# Designing a minibinder against a Roseovarius glyoxalase

The target was a glyoxalase from an unclassified Roseovarius.

Target sequence: MRIKYLHTMVRVKDLEATQRFFGLLGLKETRRWDNDGGRFTLVFMAPEGQEECPVELTYNWDGDEDLPSDSRHFGHLAYATSNIYDLCQHLMDNGVTINRPPRDGRMAFVRSPDNISVELLQEGDALAPAEPWTSMENIGHW

Starting binder sequence: GALSPLDRRDLDYFQQLAEPYIEKWRDYFRRTGSPAGAEFDRLADRAYSAGSIEEFVDAYNAMFRLYEDDKRRQ

The predicted pose of the binder on its target:
Amino acid sequence: MRIKYLHTMVRVKDLEATQRFFGLLGLKETRRWDNDGGRFTLVFMAPEGQEECPVELTYNWDGDEDLPSDSRHFGHLAYATSNIYDLCQHLMDNGVTINRPPRDGRMAFVRSPDNISVELLQEGDALAPAEPWTSMENIGHW
Amino acid sequence: GALSPLDRRDLDYFQQLAEPYIEKWRDYFRRTGSPAGAEFDRLADRAYSAGSIEEFVDAYNAMFRLYEDDKRRQ
Repeated sequence: MRIKYLHTMVRVKDLEATQRFFGLLGLKETRRWDNDGGRFTLVFMAPEGQEECPVELTYNWDGDEDLPSDSRHFGHLAYATSNIYDLCQHLMDNGVTINRPPRDGRMAFVRSPDNISVELLQEGDALAPAEPWTSMENIGHW
Repeated sequence: GALSPLDRRDLDYFQQLAEPYIEKWRDYFRRTGSPAGAEFDRLADRAYSAGSIEEFVDAYNAMFRLYEDDKRRQ
């Protein structure tokens, strides 16, 4: 007997903003279904070359139940990056708060518009510590 | 061309997600005996035998429109 991972689904209240957020991380839309009968939209996003393992964004047109901003239940998604300083700078330039900055050149945390936590990890060895990252403080929690 | 493995997986998933809606509409046409029921059955067959995501979505949306239009006529 075998099992394969397919996708993780998360619910979103602002589909366009969430697609933009994951797009800033480098993910691309791989599939979309606007289901008029069910009044929801599914969007699948994945890094190029990893289309088998998308995040599925579910947008209910008539709204969703409470999506707690600080829920501990889910935890986070995680993605590796070739340069965590460049990615974090790109995110900041586009209005994303860096909740846990990459002070050690290894790891950062950000949140989607609906507060889905995302861990970012430097591929390979940590980058050399550098300003402004070494002096940045945490903002909120992740 | 032929469906890629990812397209086949996504198509299977969409057909699975659609099933409760299609069955709700099928039950409506059976219960009412509507003349549109034969066209609904043809669209449902197309959706489950679709050769592409686009073909599935088109058939699915047509089923929904047929259902909504028929309800307005009663």

Every structure and outcome here was computed, and none was measured in a lab.

## Helices 1 and 3 against the target's strands and loops

We began with F56V+F64L, which was predicted to be unfavorable for binding. In the binder's helix 3, Phe56 had rested against the target's Trp33, and Phe64 against its loop residues Asp36 and Gly37. With both rings gone, the binder could not be placed reliably. Smaller aliphatic side chains may have covered those surfaces less well.

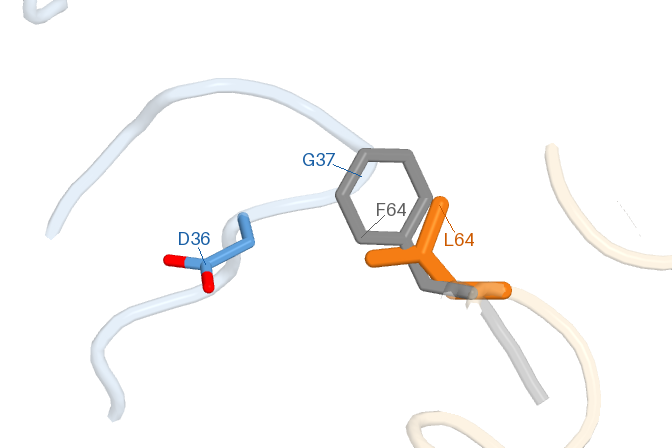
F64L beside the target's Asp36 and Gly37, with the old side chain in gray, the new one in orange and target residues in blue. The close-ups each come from a single predicted structure, whose polar contacts are dashed; a bond that most other predictions lack is treated as absent in the text.

For the R9E+F64N candidate, the predicted affinity declined sharply. The binder's Arg9, in helix 1, had lain against the target's Leu6 and Glu52 and hydrogen-bonded to the Glu52 backbone. Glutamate cannot donate that bond and would bring negative charge toward an acidic loop, while asparagine lacks the broad face of Phe64. Either could have mattered, but no dependable structure emerged.

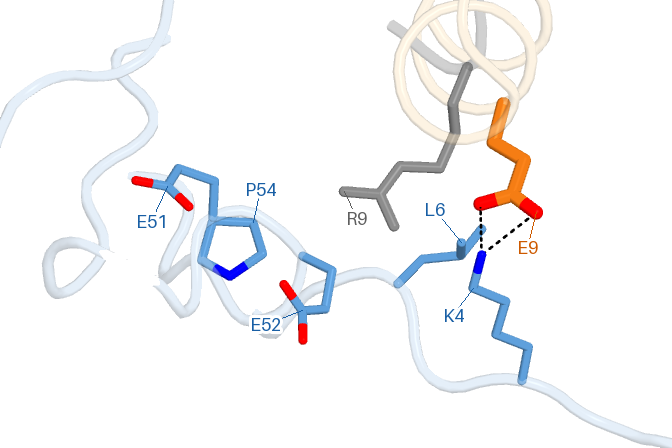
R9E with the target's Lys4, Leu6, Glu51, Glu52 and Pro54.

With L6Y+F14S, binding was likely to be much poorer. The binder's Leu6 had touched the target's Glu51, and its Phe14 had sat against the target's Arg31, Trp33 and Phe44. Serine would leave much of that patch uncovered, though the new pose was too uncertain to confirm this or to excuse the tyrosine.

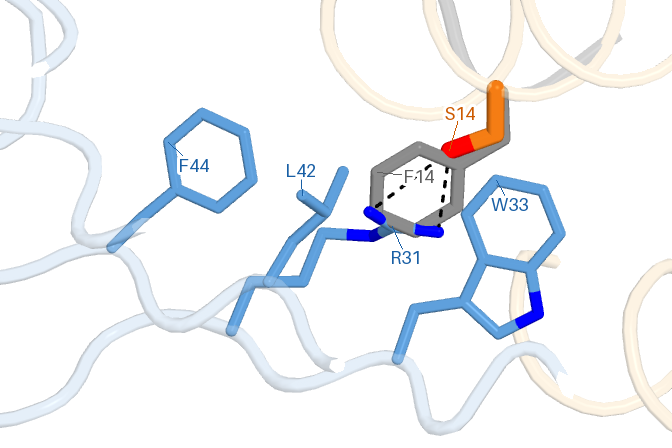
F14S with the target's Arg31, Trp33, Leu42 and Phe44.

Y60F+F64Q was predicted to be strongly unfavorable. The binder's Tyr60 had contacted the target's Trp33 and Asn35 and hydrogen-bonded to the latter. This candidate removed the tyrosine's hydroxyl along with the ring at position 64, and it found no clear way to dock. We still had the starting design as our best so far.

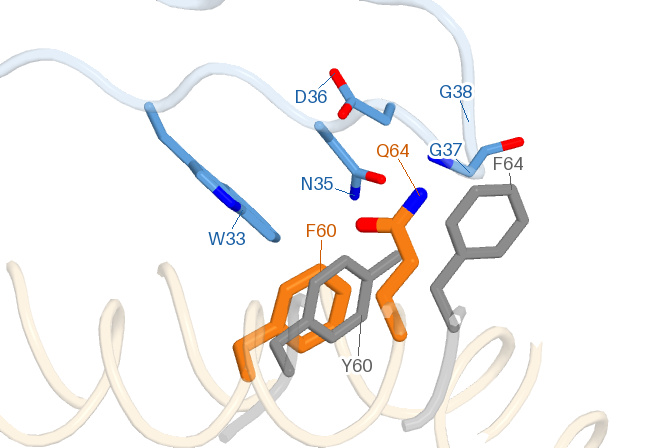
Y60F+F64Q with the target's Trp33, Asn35, Asp36, Gly37 and Gly38.

## Around the target's Arg31 and Phe44

For D10Y+D45A, the predicted affinity improved greatly. The binder's Asp10 had formed a salt bridge with the target's Arg31. Tyr10 instead lay against both Arg31 and Phe44 and hydrogen-bonded to the target's Thr30. Two contacts elsewhere disappeared: the binder's Arg9 no longer packed against Glu52, nor its Val57 against Trp33.

A tyrosine plausibly suits this spot because its ring can cover an arginine and an aromatic neighbor while its hydroxyl finds a polar partner. Binder position 45, in helix 2, made no lasting target contact in either form, but alanine could have stabilized the helix, so we could not divide the credit. Both changes were carried forward in the new best design so far.

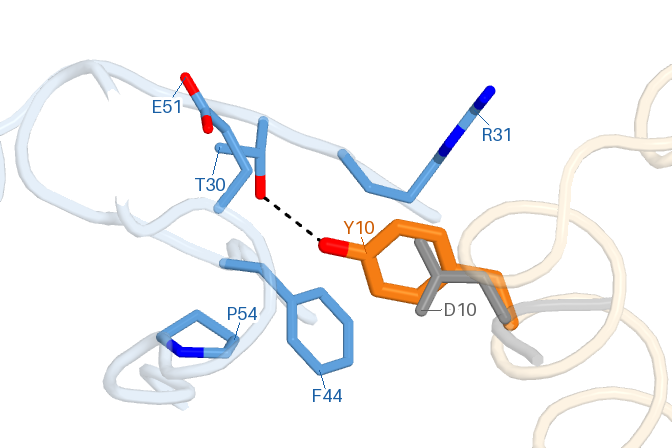
D10Y with the target's Thr30, Arg31 and Phe44.

With Q16F+I53V, binding was likely to be comparable. Binder position 16 had no stable target contact as either glutamine or phenylalanine. The binder's Val53 leaned on the target's Arg31 just as isoleucine had, and its Val57 regained contact with Trp33. The shorter side chain seemed adequate, but neither change was kept.

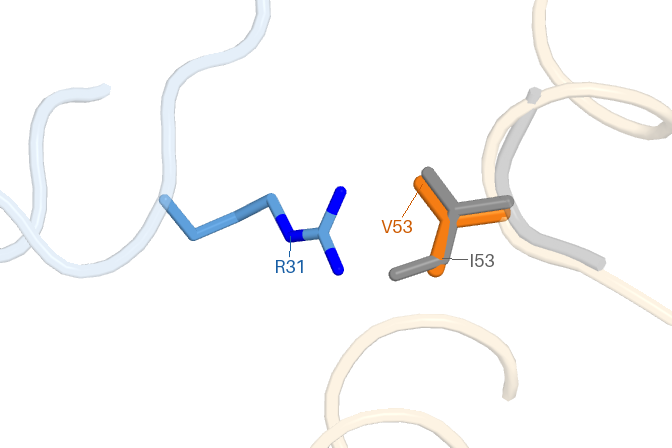
I53V beside the target's Arg31.

Y13I+Y21K was predicted to be highly unfavorable. The binder's Tyr13 had met the target's His7, Phe44 and Glu56, hydrogen-bonding to the glutamate, whereas isoleucine only grazed the target's Leu6. The binder's Tyr21 had covered the target's Gly37, Gly38 and Phe40, and lysine held on to none of them. The binder shifted, and its Arg9 and Tyr10 lost their hydrogen bonds to the target. The two rings had probably helped hold helix 1 in position.

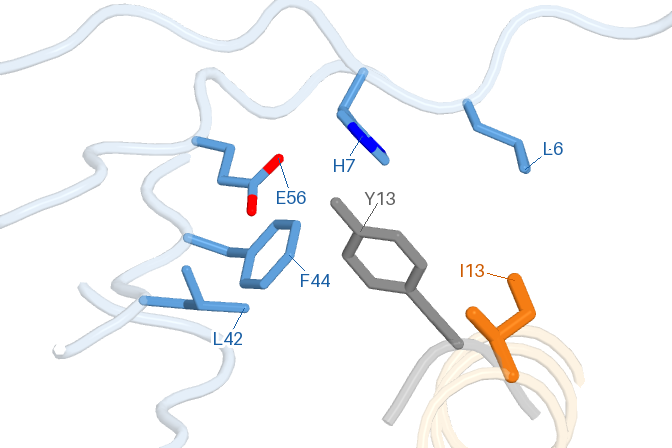
Y13I with the target's Leu6, His7, Phe44 and Glu56.

## The rim and the aromatic face

For L6F+Y60H, the modelled affinity fell steeply, and no trustworthy complex was found. The binder's Leu6, next to the target's Glu51, became a bulkier ring, while its Tyr60 became a shorter one. Histidine can form hydrogen bonds, but it may not have reached the target's Asn35 while also covering Trp33.

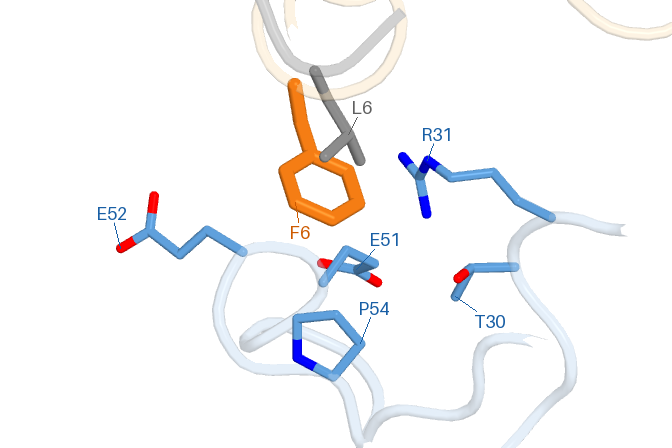
L6F with the target's Arg31, Glu51, Glu52 and Pro54.

With Q16F+E39R, we could expect about the same binding. Neither binder position, 16 in helix 1 or 39 in helix 2, engaged the target consistently before or after. Adding a ring and reversing a charge apparently mattered little away from the interface, and we kept neither.

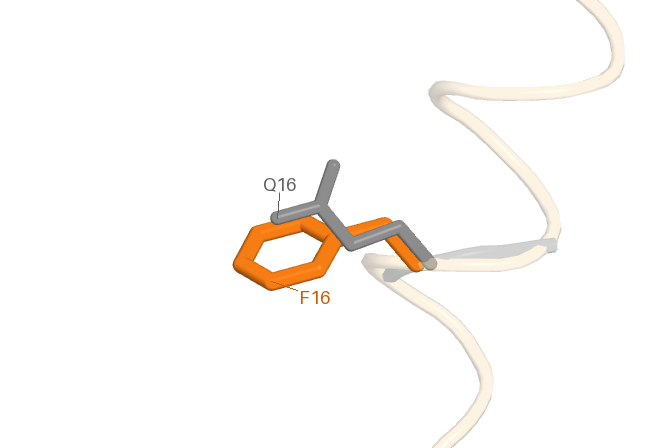
Q16F, with no target residue near enough to be drawn.

Y10L+Y60F was computed to be very unfavorable. On the binder, Leu10 gave up the ring that had covered the target's Arg31 and Phe44, along with the hydroxyl of the tyrosine bonded to Thr30. Phe60 lacked a hydroxyl to offer the target's Asn35. Both replacements were still hydrophobic, which suggested that hydrophobicity alone was not enough, although the docking was too uncertain to inspect.

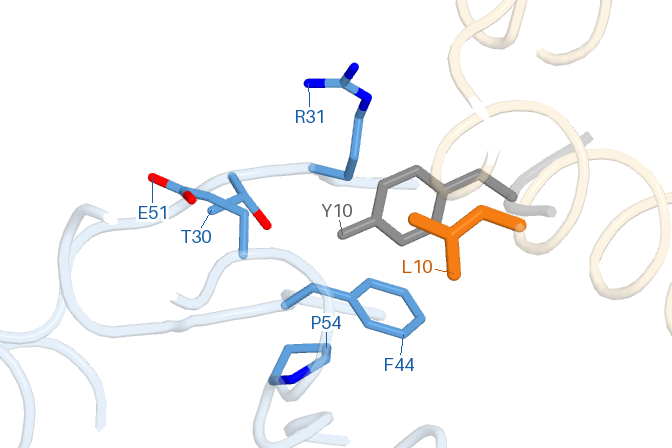
Y10L with the target's Thr30, Arg31 and Phe44.

For Y10F+F56Q, the predicted affinity dropped a long way. The binder's Phe10 still lay against the target's Arg31 and Phe44, but the bond to Thr30 was gone. Gln56 did not maintain the old contact with the target's Trp33, although the binder's Ala18 now reached that residue. The binder's Tyr13 also parted from the target's Glu56, and its Phe14 from Arg31. The missing hydroxyl, the missing ring or both may have unsettled these neighbors.

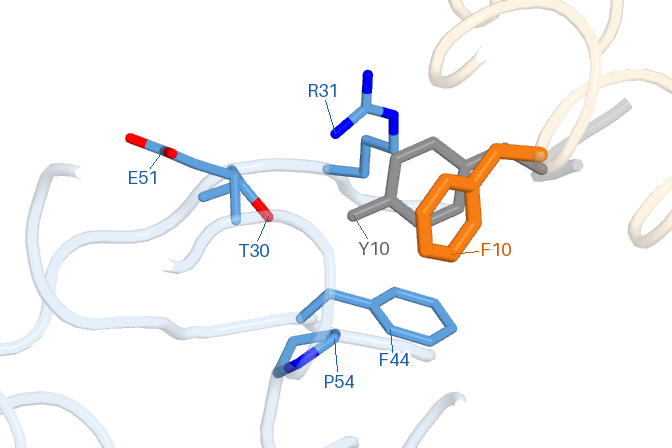
Y10F with the target's Thr30, Arg31 and Phe44.

With R9D+F14L, binding was likely to be far weaker. The binder's Asp9 formed a salt bridge with the target's Lys4, replacing the arginine's contacts with the target's Leu6 and the Glu52 backbone. The binder's Leu14 kept only Trp33 of the phenylalanine's three target partners. Its Tyr10 and Tyr13 also lost their bonds to Thr30 and Glu56. The new salt bridge apparently could not make up for all this.

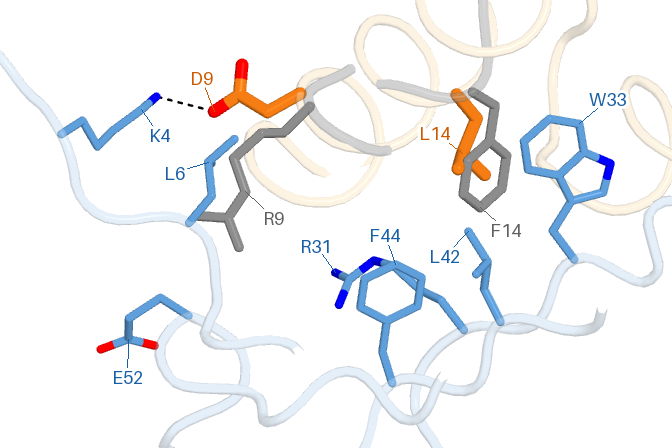
R9D+F14L with the target's Lys4, Leu6, Arg31, Trp33, Phe44 and Glu52.

## Along the target's Trp33 and glycine loop

Y21F+F56V was predicted to be deeply unfavorable, with no convincing placement of the binder. Its Tyr21, which had lain over the target's Gly37, Gly38 and Phe40, lost only a hydroxyl, and no hydrogen bond to the target had been seen there. Its Phe56, beside the target's Trp33, lost a whole ring. That made F56V the more obvious suspect, but this pair could not settle it.

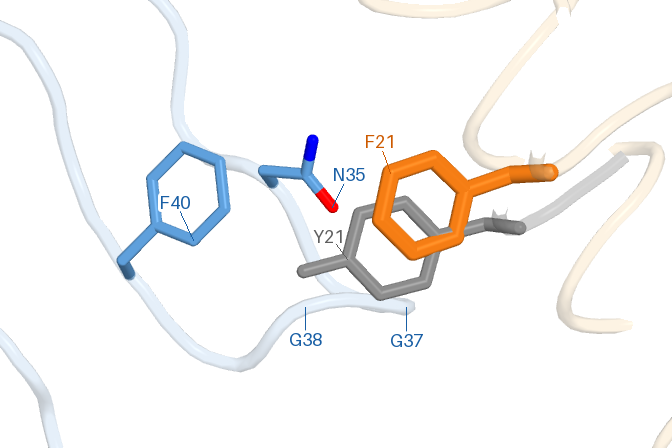
Y21F with the target's Asn35, Gly37, Gly38 and Phe40.

For R9W+Y60W, the computed affinity declined substantially. The binder's Trp60 preserved the contacts with the target's Trp33 and Asn35, including the hydrogen bond. Its Trp9 still touched the target's Leu6 but lost the bond to the Glu52 backbone. The binder moved, separating its Leu6 from Glu51 and its Tyr13 from His7, and Tyr10 exchanged its bond to Thr30 for one to the backbone of the target's Leu6. Perhaps the larger rings fitted only by displacing their neighbors.

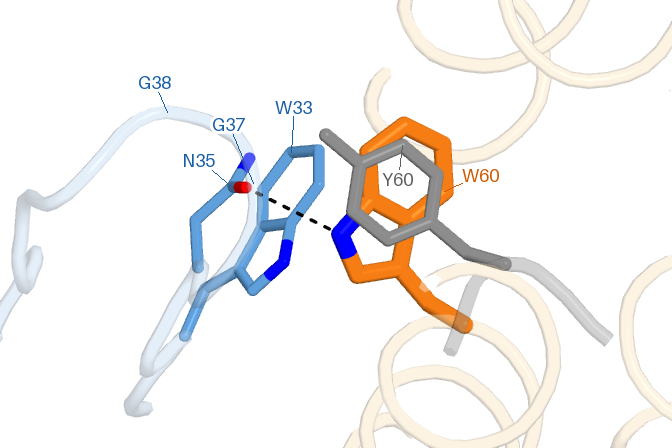
Y60W with the target's Trp33, Asn35, Gly37 and Gly38.

## Helix 3 beside the target's Arg31 and Asp34

With I53V+N61D, binding was likely to be better. The binder's Val53 kept the contact with the target's Arg31, and its Val57 again met Trp33. Binder position 61, previously without a lasting contact, now just brushed the target's Asp34, which hardly explains a gain. I53V had been neutral alongside Q16F, so N61D or the combination may have been responsible. Both changes entered the new best design so far.

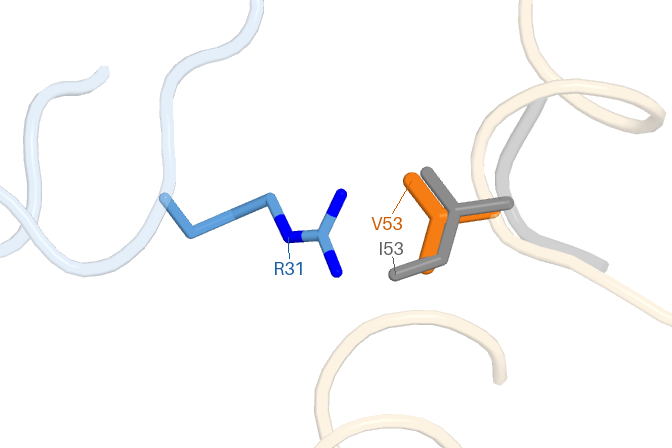
I53V next to the target's Arg31.

L6F+E54L was predicted to be markedly unfavorable. The binder's Phe6 touched the target's Glu51 as leucine had. In the best design so far, the binder's Glu54 formed a salt bridge with the target's Arg31, and Leu54 made no lasting contact in its place. The binder's Val53 also left Arg31, and its Tyr10 lost the bond to Thr30. Removing the charge may have loosened this cluster, though the bulkier Phe6 could have contributed.

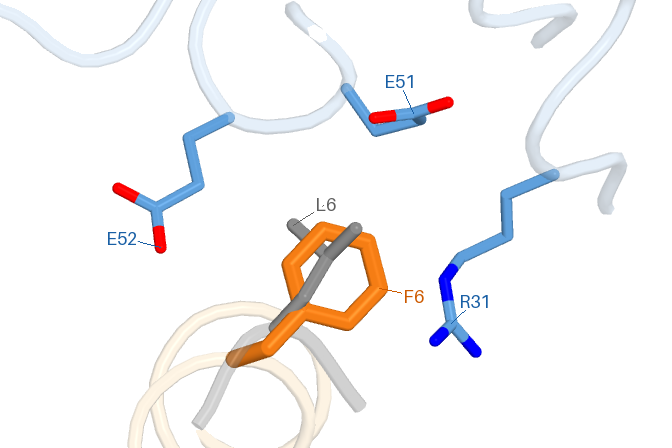
L6F with the target's Arg31, Glu51 and Glu52.

## What this target wants from a binder

The best design overall carried D10Y+D45A+I53V+N61D. It had a confidently modelled interface and was predicted to bind far better than the starting design.

Final binder sequence: GALSPLDRRYLDYFQQLAEPYIEKWRDYFRRTGSPAGAEFDRLAARAYSAGSVEEFVDAYDAMFRLYEDDKRRQ

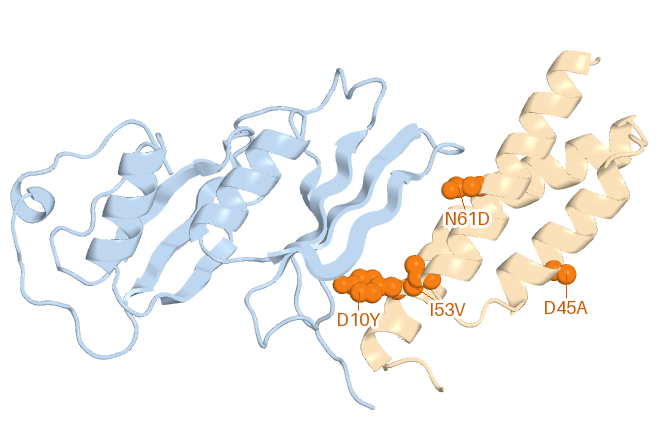
The whole final complex, with the target in pale blue, the binder in pale orange and the side chains that differ from the start as orange spheres.

The predictions favored a broad aromatic face on helices 1 and 3, with the caution that every change was tested in a pair. That face used phenylalanine at binder position 14 against the target's Arg31, Trp33 and Phe44, and at 56 against Trp33. The binder's Tyr21, Trp25 and Phe64 covered the target's loop around Gly37, where glycines leave the backbone open to flat rings. Tyrosines at binder positions 10, 13 and 60 combined packing with hydrogen bonds to the target's Thr30, Glu56 and Asn35, respectively.

Around these rings, the favored binder had Arg9 bonding to the target's Glu52 backbone and acidic residues at 7 and 54 pairing with its Arg31. Aliphatic side chains at 6, 17, 53 and 57 completed the surface, while positions 16 and 39 appeared tolerant.

The predictions argued against shrinking the interface rings, stripping hydroxyls from the bonded tyrosines, making position 9 acidic or removing the charge at 54. Candidates with extra bulk at 6, 9 or 60 also fared poorly, even when the changed residue kept its own contacts.